Antibody Fv variants against an ArsR-type helix-turn-helix protein

A phenylalanine on one of the target's helices sits where the antibody's heavy (VH) and light (VL) chains meet, with charged residues nearby. The target is an HTH arsR-type domain-containing protein.

Target sequence: MKEIKLYNQSTPQSFQIYEKKFKALADQKRLHILYELCQRGETCVCDLTGFLELPQSKLSYHLKLLLDANLIKKETKGTWSYYDINKKEVDALLSEQLCCIFRPMS

Starting Fv: VH: QVQLVQSGAEVKKPGASVKVSCKAFGYTFTIHKIHWVRQAPGQGLEWVGWISILFGVTNYAQKFQGRVTMTRDTSISTAYMELSRLRSDDTAVYYCAREPLVRGGNMALDYWGQGTMVTVSS VL: DIQMTQSPSSVSASVGDRVTIACRASQSVRNHLNWYQQRPGKAPQLLIYAASTLHSGVPSRFSGSGSGTDFTLTINSLQPEDFATYYCQQSRAGRLTFGGGTKLEIK

Predicted structure:
């Protein structure tokens, strides 16, 4: 019988990090945001409202939850914030089958 | 290979509605967007809107807001566009087109249906 | 909405010529600009996306350049199959607008 190894052997903090990530993924709007960021690449918040058909206030709420979960990245360029998928973190969380939805073929 | 096959030509009277279908082949229908673009005889291309198949979200050009409805049936890999209260200036070829899954693709349209001629006349 | 202006509306050229087609946006579209070729009686075909990236299978004699508001499609060494109408299209913020088209005719 092969021993099951936990990928992260760390404390309850590690589970708290995963809890935050899975809660951030458990929403259709946030899944849609991740999908659009995968498709568009780095995108300013000003353009994301049109790709998602969401008012900026609702979009900002969801972006904060994804950002706090480290599933997206933010960079401020001038007066605008730009967002992109955090590919490494998303790849580490999702099965290869599920990741295909969030990864454009190159 | 990827193909979009549209329903046949339609002749309608002003005030009627038309529903054009677009059946997808050769790719995973649910994870791509479908756009609708029309072209009046001798004229340029005009975007009507898109539908996200996976999420059911739509975005319509302002000109068509309130007159167009885009839907899909994932069980038969088919997208639909319905245009109501038809006028003579709605006479055009209506195309469906696929948006690829390519990072930075910027809503390019890589595969197009053959087009559906909709003629609106008294 | 963002307006797209193409120029010229038509151009006559010979096989082997170099042709440039301009597209101007009423406001910045960054690199959200795509180019299409349409032969008479056929659906459009994607040539270039993201301003300068050739779509798979498109001959290297086609190239795109520009960013922001001013874009150019260049065809080096025209071939007989290149006589068609060309459209630019912007997609910034998820809403699409096409240019008026440029008809390329054989001289």

All structures and binding changes here are computed, and none is measured at the bench. Numbering is sequential along each chain, and residues without a VH or VL label are the target's. The parent is the best design so far.

The first mutant is VH F55N, which replaces a CDR-H2 ring lying against target L31, H32 and Y35. So here's the deal: it is predicted to bind far worse. No reliable pose emerges, but a small polar amide is probably a poor cover for this largely aromatic and nonpolar patch.

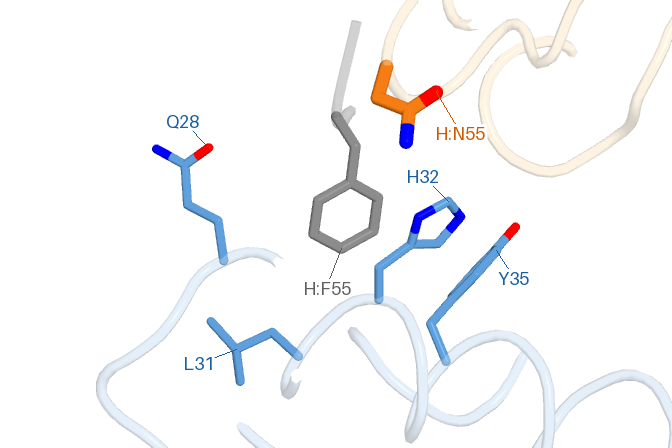
VH F55N beside target L31, H32 and Y35, with the old side chain gray, the new one orange and the target's residues blue. Each close-up shows one of several predicted models, with close polar atoms joined by dashes; the text follows the consensus of the predictions, so the two can differ.

Next come VH I31W and VH R103T together. The isoleucine's backbone hydrogen-bonds to target Y35, while the CDR-H3 arginine rests on G41 and P104 and pairs with D84. In a word, the prediction is worse, and by a lot. The complex becomes uncertain, and added bulk, lost charge or both could be responsible.

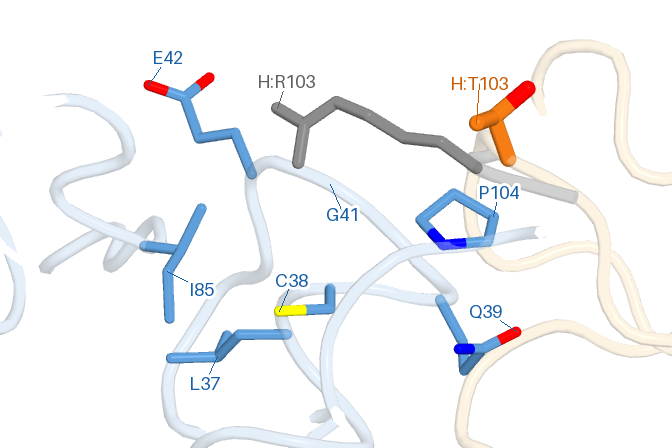
VH R103T near target Q39, G41 and P104.

VH R103M changes only that arginine, the partner of target G41, P104 and D84. The modeled complex suggests much looser binding than the parent's. The new contacts are unclear, but methionine is also long and flexible, which points to the positive charge as the missing feature.

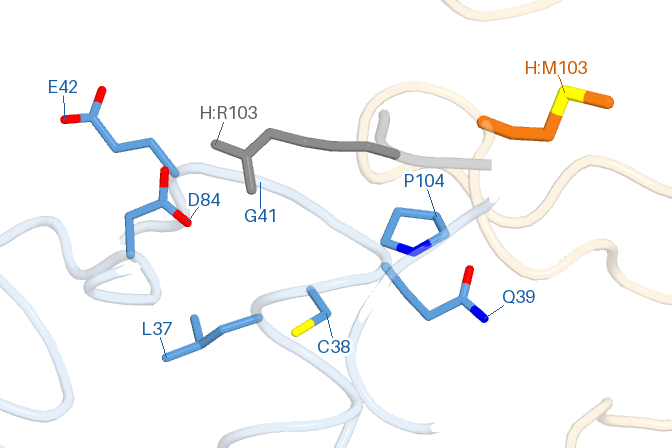
VH R103M laid onto the parent's pose, near target G41, D84 and P104.

VL A93N replaces a CDR-L3 alanine that sits against target D47. The deal with this mutant is that predicted binding stays about the same. The asparagine only grazes D47, G50 and F51, and VL H32 loses its packing against F51. The amide seems to add little, and the parent stays.

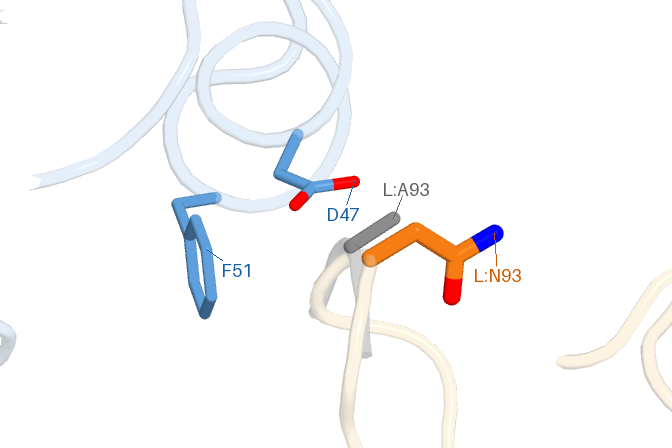
VL A93N beside target D47 and F51.

VL R92E and VL A93G change neighbors that both lean on target D47, the arginine also forming a salt bridge. If I had to sum up the prediction in a word, it'd be better, and this becomes the parent. The backbone of VL G93 now hydrogen-bonds to D47, although VL E92 puts a like charge nearby. Elsewhere, VH W50 gains contact with G50, VH L54 meets Y35, and VH G104 forms a backbone hydrogen bond with R40. VH N59 loses its hydrogen bond to E53, and VH R103 leaves G41 and D84. Glycine's flexibility may allow a fit that outweighs the repulsion, but neither swap is tested alone.

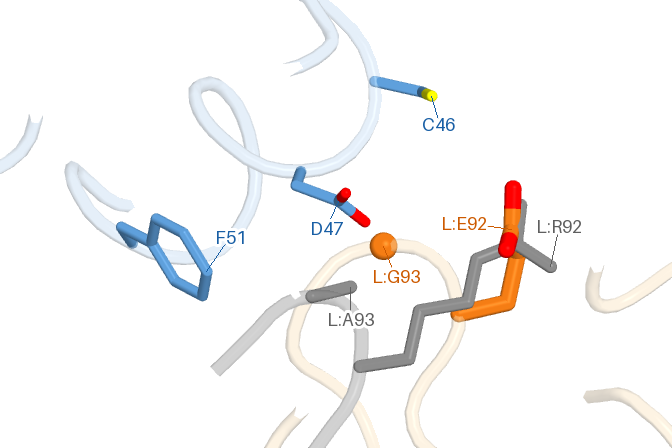
VL R92E and VL A93G near target C46, D47 and F51.

VL R30H replaces a CDR-L1 arginine that lies against target C44, forms a salt bridge with D47 and hydrogen-bonds to Y82. Modeling suggests that binding loosens sharply versus the new parent. No dependable pose remains. Histidine, shorter and mostly neutral, probably cannot supply the same reach or charge.

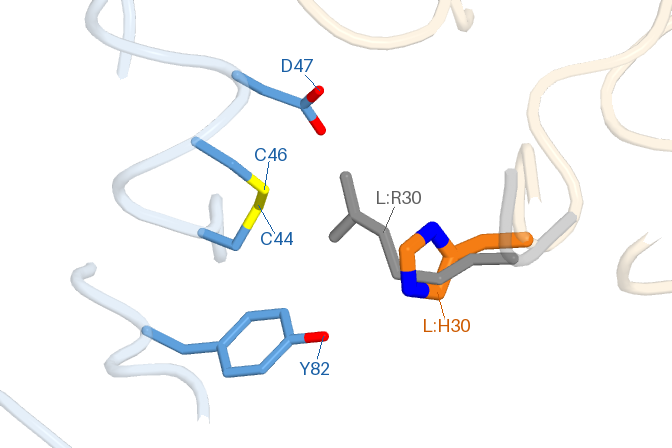
VL R30H among target C44, D47 and Y82.

VH V57M and VH M107W enlarge side chains that touch target H32 and F51, respectively. Here's the deal with the pair: expected binding is far worse. The Fv has no clear placement. Crowding is plausible, though it could arise at either position.

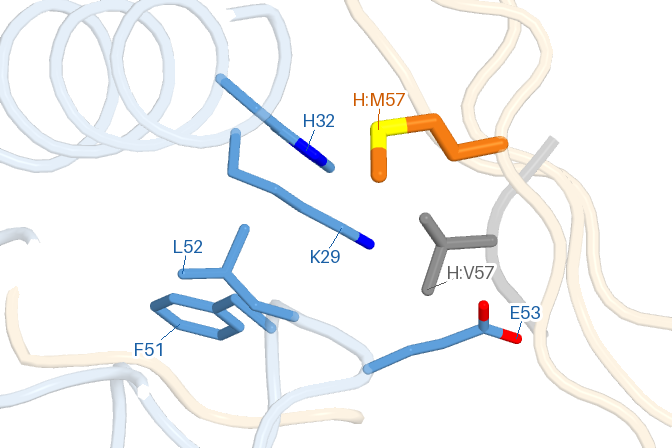
VH V57M near target H32, F51 and E53.

VH R103W and VH G105W put tryptophans into CDR-H3. In this parent the arginine lies along target R40, and the glycine brushes R40, D47 and F51. The computed verdict, in brief, is much worse. With no trustworthy structure, I cannot separate the lost charge from the possible strain of fitting large rings into the loop.

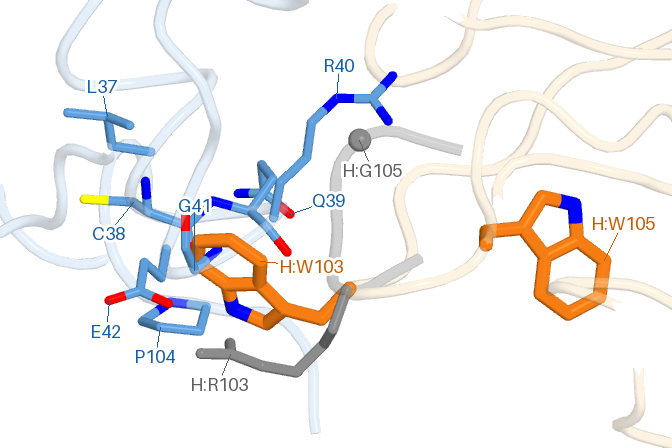
VH R103W and VH G105W laid onto the parent's pose, near target Q39, R40 and G41.

VH E99S removes the carboxylate that forms a salt bridge with target R40. The model suggests a large loss of binding. The pose is unresolved, but a short, neutral serine presumably leaves R40 without its countercharge, close to the positive VH K33.

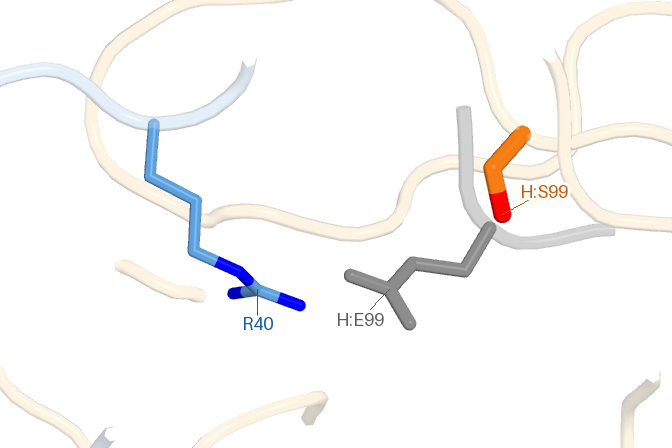
VH E99S opposite target R40.

VH H32G removes a CDR-H1 side chain that has no consistent contact with the target. The story here is that predicted binding is far worse, with no settled pose. Direct contacts do not explain this. The histidine may support the loop's shape, or glycine may make it too mobile.

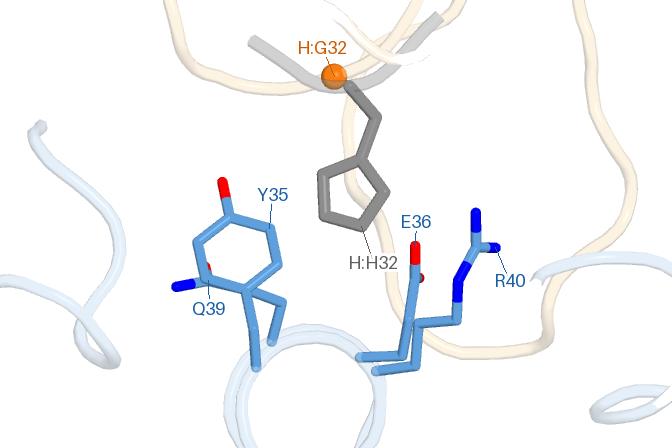
VH H32G with target Y35, E36, Q39 and R40.

VH L54K and VH V102A change a leucine resting on target Y35 and a valine skimming Q39 and R40. My short summary of the prediction is much worse. The new arrangement is uncertain. Lysine may suit the tyrosine ring less well than leucine does, but the trimmed valine could also contribute.

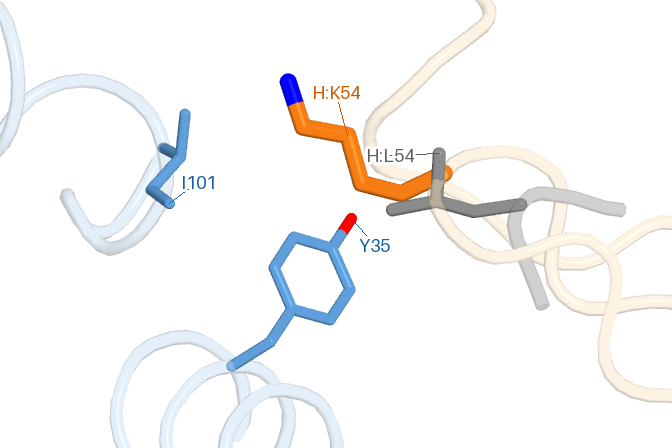
VH L54K near the target's Y35 and I101.

VH M107Q puts an amide where methionine presses against target F51. Relative to the parent, modeled binding loosens greatly, and no convincing complex forms. Glutamine is similar in length, so the likely problem is polarity against a nonpolar ring.

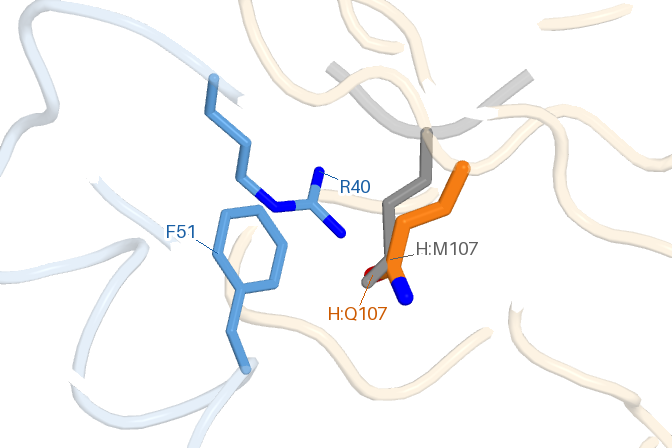
VH M107Q beside target R40 and F51.

VH F55L exchanges the ring on target H32 and Y35 for a branched hydrophobic side chain. So here's the deal with leucine: it is expected to bind far worse. Its contacts cannot be assigned. Taken with the asparagine result, this suggests that the position needs the size or flat face of a ring as well as hydrophobicity.

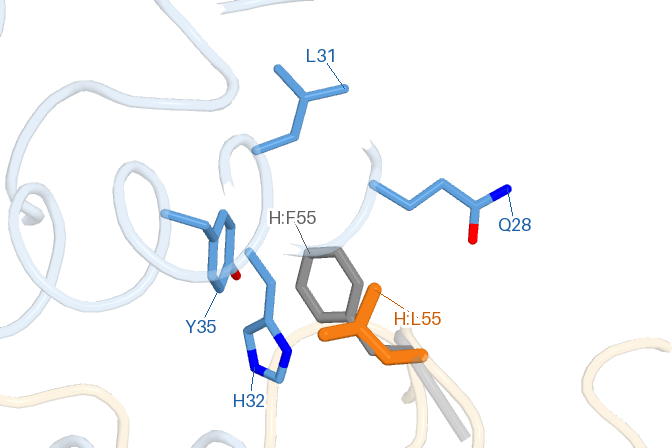
VH F55L laid onto the parent's pose, beside target L31, H32 and Y35.

VH W50S and VH F55I replace the tryptophan covering target G50 and F51 and the phenylalanine on H32 and Y35. In a word, the forecast is worse, by a wide margin. There is no firm pose to inspect. Lost aromatic packing is a likely cause, though each swap's share is unknown.

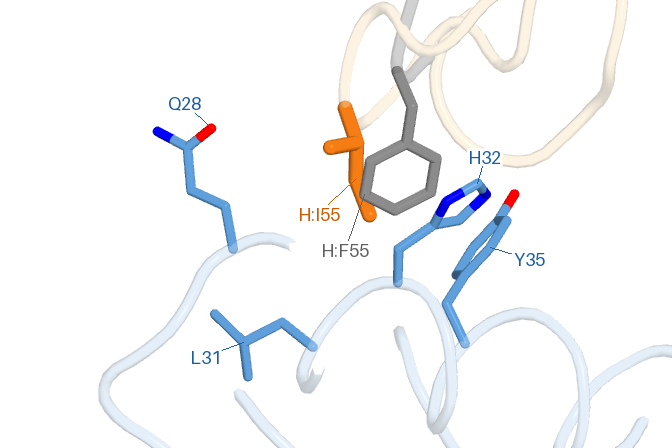
VH F55I near target L31, H32 and Y35.

VH S52D and VH R103K change a CDR-H2 serine with no regular target contact and the arginine alongside R40. The modeled complex suggests tighter binding, and both swaps carry forward. VH D52 hydrogen-bonds to target H32 despite the nearby negative E36, while VH K103 touches R40 lightly. The new bond may help, and lysine keeps the charge that threonine, methionine and tryptophan lack, but the gain belongs to the pair.

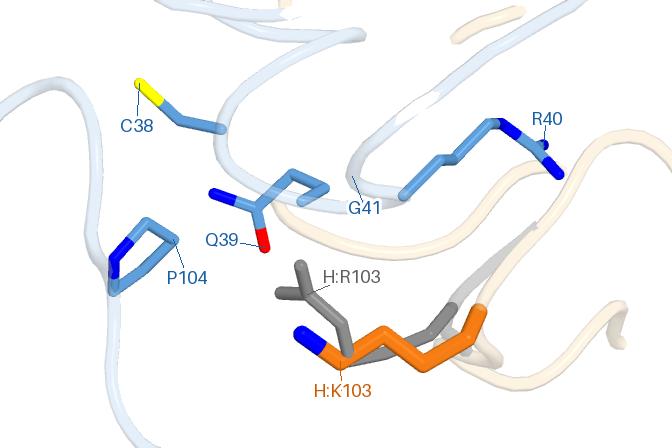
VH R103K near target Q39, R40 and G41.

VH L101I moves the branch point of a CDR-H3 side chain that now only grazes target Q39. The deal with this swap is better predicted binding, so it is kept. Isoleucine's contact with Q39 is just as faint, but VH K103 now settles against R40. The effect may be indirect, with branching nearer the backbone helping to position the loop.

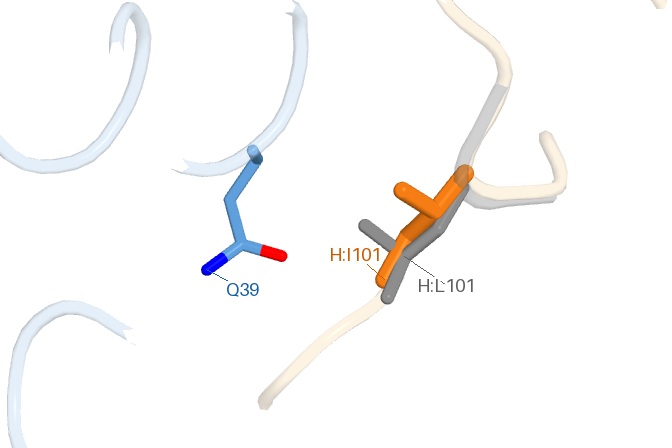
VH L101I beside target Q39.

This last mutant is the best overall and is predicted to bind far better than the start. It carries VH S52D, VH L101I, VH R103K, VL R92E and VL A93G.

Final Fv: VH: QVQLVQSGAEVKKPGASVKVSCKAFGYTFTIHKIHWVRQAPGQGLEWVGWIDILFGVTNYAQKFQGRVTMTRDTSISTAYMELSRLRSDDTAVYYCAREPIVKGGNMALDYWGQGTMVTVSS VL: DIQMTQSPSSVSASVGDRVTIACRASQSVRNHLNWYQQRPGKAPQLLIYAASTLHSGVPSRFSGSGSGTDFTLTINSLQPEDFATYYCQQSEGGRLTFGGGTKLEIK

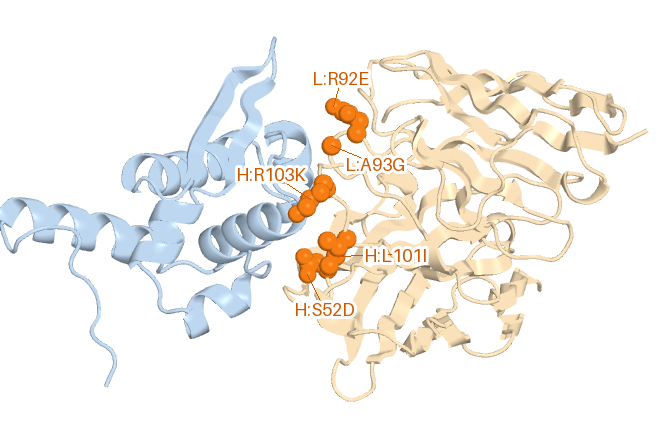
The final complex, with the target pale blue, the binder pale orange and the side chains that differ from the start as orange spheres.

The predictions favor nonpolar cover for the target's rings. H32 and Y35 take an aromatic side chain at VH F55, flanked by VH L54 and VH V57, and F51 takes VH W50 and the flexible, hydrophobic VH M107. Around these patches the models favor opposite charges with enough reach: glutamate at VH 99 for R40, and arginine at VL 30 for D47, where it also meets C44 and Y82.

The favored design adds hydrogen bonds from VH D52 to target H32, and from the backbones of VL G93 and VH G104 to D47 and R40, respectively. In CDR-H3 it has isoleucine at VH 101 and keeps a positive charge at VH 103. The predictions argue against smaller nonaromatic residues at VH 55, a polar amide at VH 107, and neutralizing VH 99, VH 103 or VL 30. They also disfavor glycine at VH 32, even though that position makes no steady contact. Extra tryptophans in the VH loops look risky too, although they appear only in combined swaps.